# A helical minibinder against an iron-dependent alcohol dehydrogenase

The target, from a Bacillota iron-dependent alcohol dehydrogenase: MDNFTFYAPTYFDFGKGSVAHVADLIKQFGGGKVLLHYGGGSIKRSGLYDEITKILTKASIPYVELGGVKPNPRSGLVYEGIDLCKKEGVDFILAVGGGSTIDSSKAIAAGSVYDGDYLDFYRGKEKITKALPIGTVLTIAAAGSEGSPNTVITDESTGLKKGSRGECLRPKFSIMDPSFPLWLRL

The starting binder, 63 residues long: QSPIERALDMFEDPADRREGERVVRRRLKKNDSPDARTSITLTALVMVFRSEERQKAREKARQ

A model of the two together, with the target as the first chain:
Amino acid sequence: MDNFTFYAPTYFDFGKGSVAHVADLIKQFGGGKVLLHYGGGSIKRSGLYDEITKILTKASIPYVELGGVKPNPRSGLVYEGIDLCKKEGVDFILAVGGGSTIDSSKAIAAGSVYDGDYLDFYRGKEKITKALPIGTVLTIAAAGSEGSPNTVITDESTGLKKGSRGECLRPKFSIMDPSFPLWLRL
Amino acid sequence: QSPIERALDMFEDPADRREGERVVRRRLKKNDSPDARTSITLTALVMVFRSEERQKAREKARQ
């Protein structure tokens, strides 16, 4: 199957071996120090984590990691991500996974450039008008978040799912490489 | 030609194309926004890839 690219507000890159493009795409969109954000252990078992970290290292892109995103991404991990991004001077987020990981990344991206409590965006107190740039490496087709301005977080203090949005949250790129296991939701 | 149409045109197996078209039609009926169309394009591309892998497996089994 030949590689397949197309433009929307997000640049999409589908193809066998397309994960090799991730370093150049990060640089193209201004990334200098990356947060590598992911869920559970599946990307490590598939070899996707090892391939991404090899590519970033070979390209001399410094990065810090935050794993552990749950299927309903939780407010506590987002606070950890914001603190990490501010402390380490992260300027780009690479989300590796599906919709939950991408929504967590969007929350971190907005919160990392905001001087208040990022839950303000999810409690209707503030609008998202700026964020760190985000790129994605997808492990599930049709996640929905890979090109959208929307983000949903579970506010652990209330147990409620809350949504927010901003056009600046749309990922700059989304890569899908079928050389690694993919989940398909029809 | 839209990205959805381009993806559907990549099917070589007619039965697999028909299934791809059915999935696309169902998804568009639920949500036909630009963002939904992007997600539907990715779904179609995964289906094309899986269709190609099935063809390779069938050809290998005949050898």

The site is largely hydrophobic. The target's strands supply Phe4, Phe6, Phe12 and Phe14, and its loops add Met1, Pro178, Leu184, Leu186 and the charged Arg170. The binder lays helix 3 across this surface, with helix 1 against the target's N-terminal segment and helix 2 near its C-terminus.

All structures and binding outcomes here are computed predictions, with no assay behind them. Each step modifies the working design, the best one so far.

## Step 1: Leu45→Met and Phe49→Ile

Introduced together, Leu45→Met and Phe49→Ile give a predicted affinity that is badly compromised. In the working design, these helix 3 residues share the target's Met1, with Leu45 also against Phe4 and Phe14, and Phe49 against Pro178. The variant has no reliable placement on the target. Both new side chains are hydrophobic, so shape may be the problem, but we cannot say at which position.

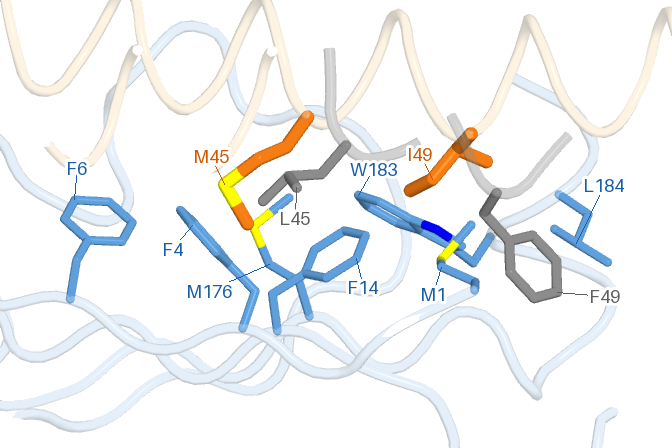
Leu45→Met and Phe49→Ile near the target's Met1, Phe4 and Phe14, with old side chains gray, new ones orange and target residues blue. Throughout, dashed lines are the polar contacts of just the one model drawn; the text goes by what most predictions agree on, which may be fewer bonds.

## Step 2: Arg27→Gln

Here we model Arg27→Gln, and it appears to impair binding severely. Arg27, on helix 2, only grazes the target's Ala142, Arg185 and Leu186, yet with glutamine the binding mode becomes uncertain. Arginine's reach or charge may matter, though such light contacts do not explain so large a loss.

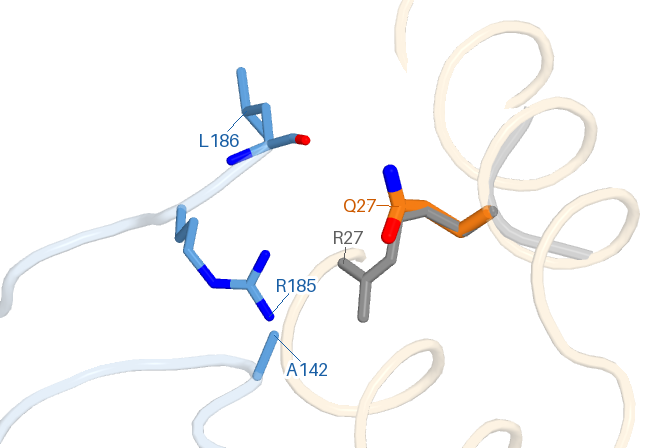
Arg27→Gln, overlaid on the earlier pose, beside the target's Ala142, Arg185 and Leu186.

## Step 3: Phe49→Tyr

For the Phe49→Tyr variant, we'd expect binding on par with the working design's. The ring stays against the target's Pro178 but loses steady contact with Met1. This position seems to have room for a hydroxyl, and the working design keeps phenylalanine for now.

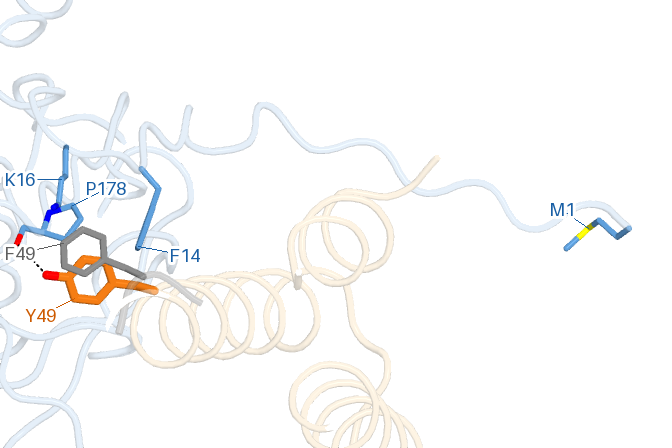
Phe49→Tyr among the target's Met1, Phe14, Lys16 and Pro178.

## Step 4: Val46→Leu

The predicted affinity with Val46→Leu trails far behind that of the working design. Val46, on helix 3, nestles against the target's Ala141 and Leu184, while the leucine variant cannot be docked with confidence. Leucine is a carbon larger and branches farther out, which probably overfills a snug space.

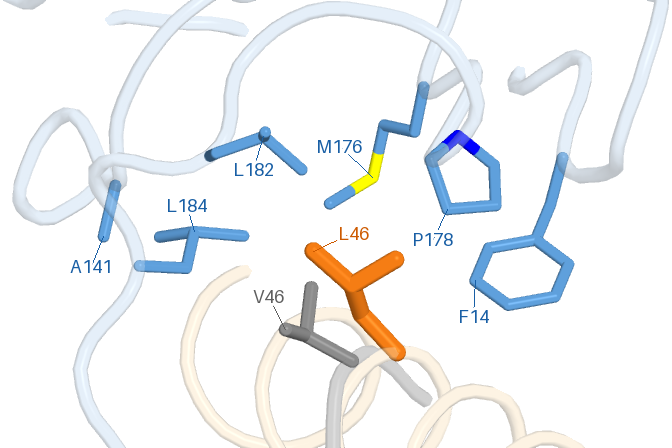
Val46→Leu surrounded by the target's Phe14, Ala141, Met176 and Leu184.

## Step 5: Pro3→Glu and Ala7→Ile

If Pro3→Glu and Ala7→Ile are applied, predicted binding goes down. On helix 1, Pro3 rests on the target's Phe6 and Ala7 on Phe4, and neither replacement holds a lasting contact. A carboxylate is a poor partner for an aromatic face, and isoleucine may hold the helix away, so either could be responsible.

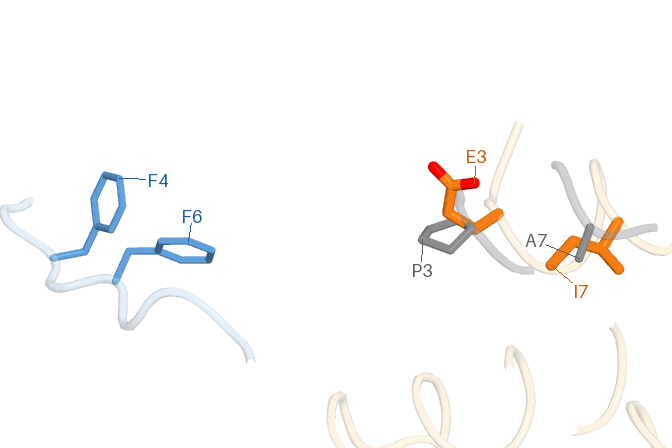
Pro3→Glu and Ala7→Ile opposite the target's Phe4 and Phe6.

## Step 6: Met10→Phe and Val48→Phe

Together, Met10→Phe and Val48→Phe give a sharply reduced predicted affinity. Met10 on helix 1 and Val48 on helix 3 both touch the target's Met1, and Met10 also covers Phe4. With two rigid rings in their place, no convincing complex emerges. Crowding around Met1 is plausible, from one ring or both.

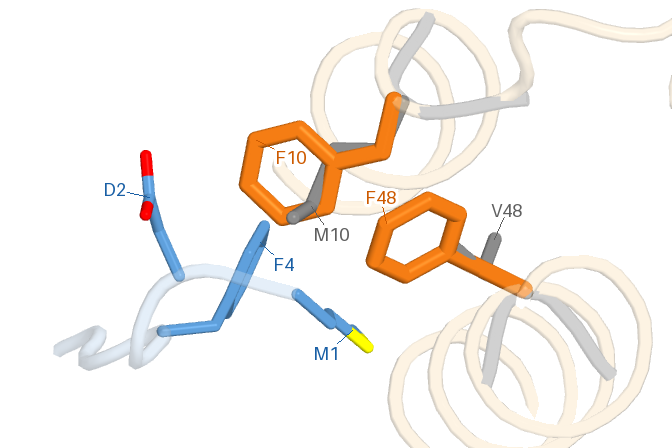
Met10→Phe and Val48→Phe, overlaid on the earlier pose, around the target's Met1, Asp2 and Phe4.

## Step 7: Asp35→Glu

The modelled replacement is Asp35→Glu, and it appears to leave binding about where it was. Like aspartate, glutamate on helix 3 forms a salt bridge with the target's Arg170 and touches Ser148, and it also reaches Gly144. Elsewhere, the binder's Ser39 gains a hydrogen bond to the target's Ala143 backbone, and Val46 meets Met176. These additions bring no net benefit, so Asp35 stays.

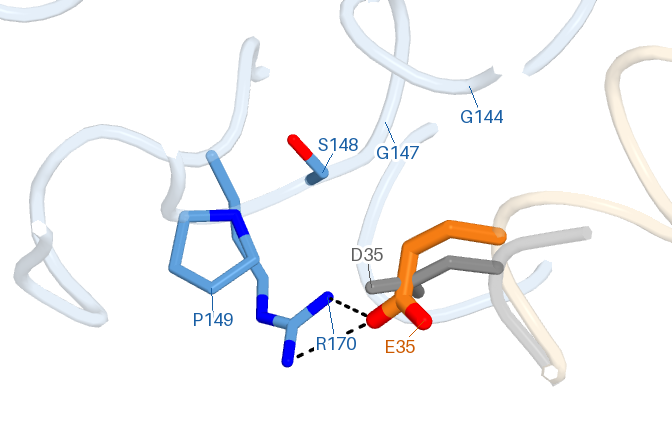
Asp35→Glu near the target's Gly144, Ser148 and Arg170.

## Step 8: Leu42→Val

For Leu42→Val, we'd expect binding much like the working design's. Leu42, in helix 3, lies against the target's Phe12 and Glu146. Valine keeps Phe12 and exchanges Glu146 for Ala141 and Met176. Either aliphatic side chain seems to serve, and Leu42 is retained.

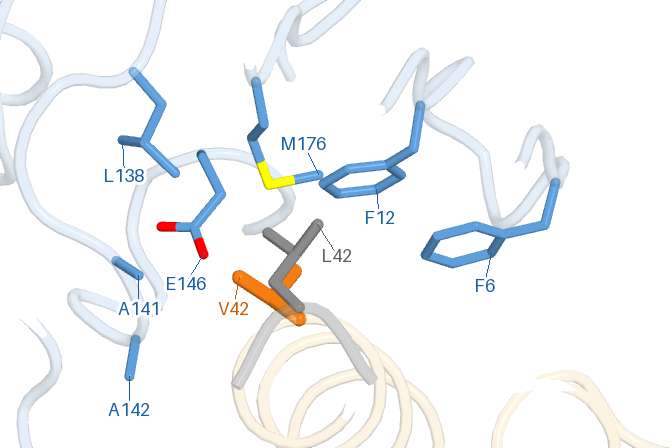
Leu42→Val among the target's Phe12, Ala141, Glu146 and Met176.

## Step 9: Asp35→Trp

The computed affinity with Asp35→Trp falls well short of the working design's. Tryptophan cannot form aspartate's salt bridge to the target's Arg170, and the variant finds no dependable pose. Since glutamate is tolerated, the likely cause is the lost charge, the indole's bulk, or both.

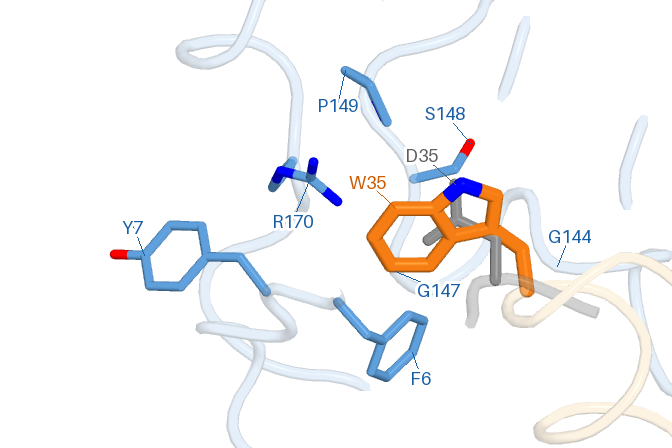
Asp35→Trp beside the target's Gly147, Ser148, Pro149 and Arg170.

## Step 10: Arg6→Leu

If we apply Arg6→Leu, predicted binding drops steeply. Arg6, on helix 1, lies along the target's Phe4 and hydrogen-bonds to the backbone of Thr5. Leucine offers a hydrophobic surface but no side-chain donor, and its complex is poorly defined. That suggests the hydrogen bond helps fix helix 1 against the strand.

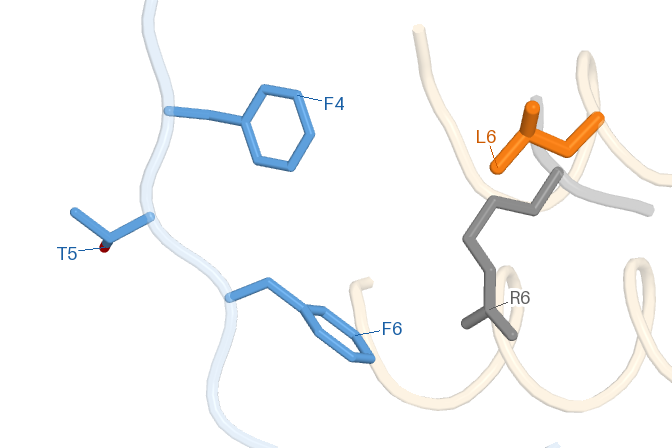
Arg6→Leu alongside the target's Phe4, Thr5 and Phe6.

## Step 11: Pro3→Lys and Val48→Tyr

Introduced as a pair, Pro3→Lys and Val48→Tyr leave the predicted affinity heavily compromised. Pro3 had the target's Phe6 as its partner and Val48 had Met1, while the variant's placement is too uncertain to read. A charge at 3 and a ring at 48 have each appeared in another weakened pair, but neither has been tested alone.

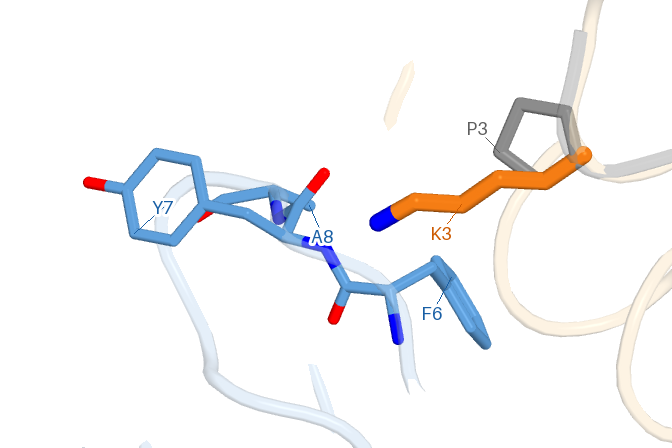
Pro3→Lys, overlaid on the earlier pose, near the target's Phe6, Tyr7 and Ala8.

## Step 12: Thr38→Ala

Next we model Thr38→Ala, and it appears to enhance binding. Thr38, on helix 3, touches the target's Phe6 and Phe12, whereas alanine touches only Phe12. Alanine favors a helix and removes a hydroxyl from an aromatic patch, which may let the helix seat more comfortably. This variant becomes the working design.

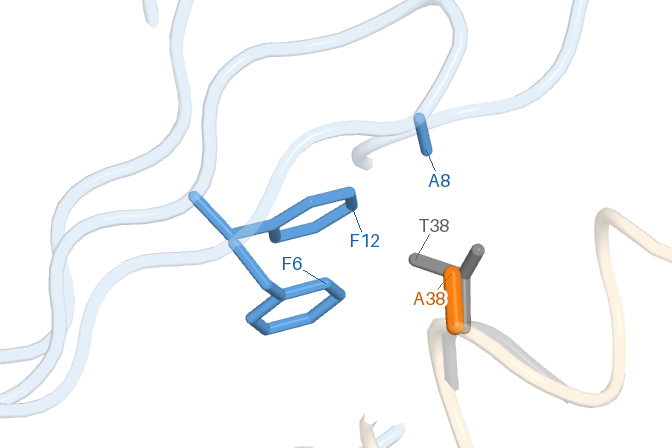
Thr38→Ala facing the target's Phe6, Ala8 and Phe12.

## Step 13: Met10→Gln

For Met10→Gln, we'd expect weaker binding than the working design's. Glutamine keeps the target's Phe4 and hydrogen-bonds to the Asp2 backbone, but gives up Met1. Farther off, the binder's Arg27 loses its hold on Arg185 and Leu186, and Ser39 leaves Ala142, while Arg50 gains contacts with Leu184 and Leu186. The new polar bond apparently does not repay the lost hydrophobic packing.

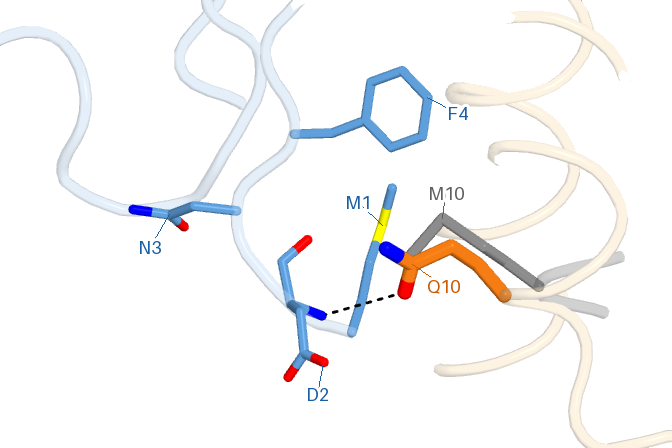
Met10→Gln near the target's Met1, Asp2 and Phe4.

## Step 14: Glu12→Leu

The predicted affinity with Glu12→Leu lies far below that of the working design. Neither side chain at this loop position has a steady partner on the target. Even so, helix 1 loosens: Arg6 loses its bond to the target's Thr5, Ala7 leaves Phe4, and Met10 leaves Met1. The effect is presumably indirect, perhaps through the loop's role in positioning that helix.

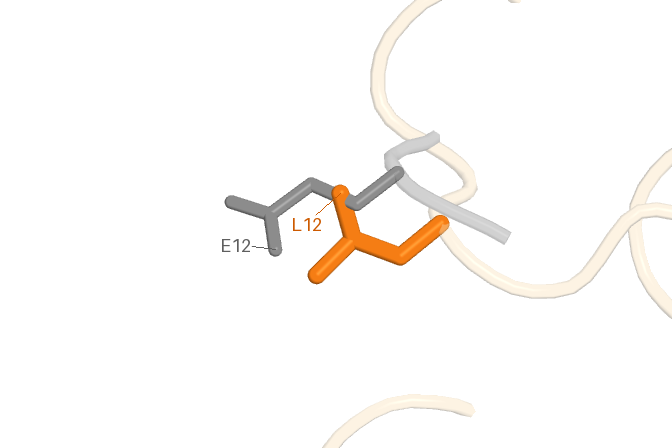
Glu12→Leu, with no target residue close enough to be drawn.

## Step 15: Thr43→Val and Phe49→Tyr

If Thr43→Val and Phe49→Tyr are applied, predicted binding goes up. On helix 3, Val43 keeps threonine's contact with the target's Leu184 and adds Ala142, as might suit a methyl replacing a hydroxyl. In the working design, Phe49 by now touches Met1, Phe14, Lys16 and Pro178, and tyrosine keeps all but Lys16. The binder's Arg27 also slips off Leu186.

Tyr49 alone was neutral, but that was before Ala38, and Val43 has no separate test. The gain belongs to the pair, and both enter the working design.

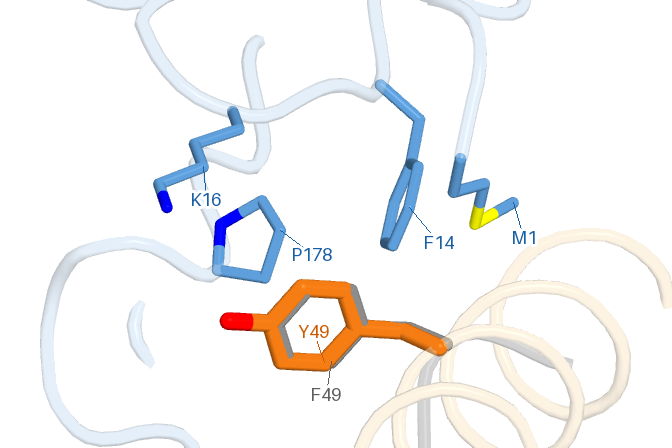
Phe49→Tyr beside the target's Met1, Phe14, Lys16 and Pro178.

## Step 16: Met10→Ala and Ala38→Glu

Combined, Met10→Ala and Ala38→Glu give a lower predicted affinity. Ala10 loses the target's Phe4 and only brushes Met1. Glu38 extends beyond Phe12 to Phe6 and Ala8, but brings a charge into nonpolar surroundings. Along helix 3, Thr41 leaves the target's Phe4, Val46 leaves Phe14, and Tyr49 leaves Met1. Either replacement could account for the loss, and neither is kept.

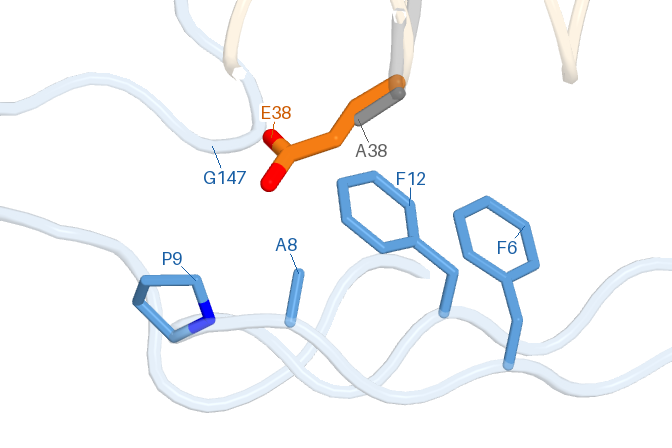
Ala38→Glu against the target's Phe6, Ala8 and Phe12.

## The resulting design

The best design carries Thr38→Ala, Thr43→Val and Phe49→Tyr. It is predicted to bind far better than the starting binder, with a confidently modelled interface.

Its sequence: QSPIERALDMFEDPADRREGERVVRRRLKKNDSPDARASITLVALVMVYRSEERQKAREKARQ

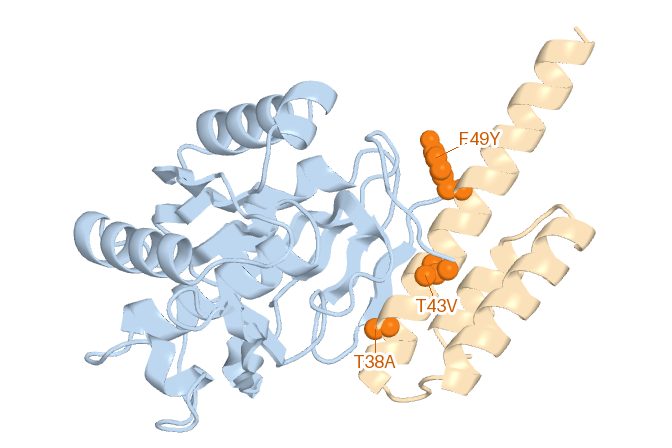
The whole complex, with the target pale blue, the binder pale orange and the side chains that differ from the start as orange spheres.

## What this target wants from a binder

The predictions favor a closely fitted, mostly nonpolar face on helix 3. That means a small Ala38 over the target's Phe12, leucine or valine at 42, Leu45 against Met1, Phe4 and Phe14, and a compact Val46 by Leu184. Position 49 accepts phenylalanine or tyrosine against Pro178, and the best design pairs Tyr49 with Val43. On helix 1, flexible, hydrophobic Met10 suits the target's Met1 and Phe4.

Polar anchors border this core. The predictions favor an acid at 35 for the target's Arg170, Arg6 for the Thr5 backbone, and Arg27, which reaches the Arg185 backbone in the best design. The binder's Arg50 and Glu52 also bond to target backbone, though neither was varied.

The replacements to avoid are leucine at 6 or 46, glutamine at 10 or 27, and tryptophan at 35. Charges at 3 or 38 and rings at 48 are suspect, on evidence from pairs only. Even a residue away from the target can matter, as the predicted cost of replacing Glu12 shows.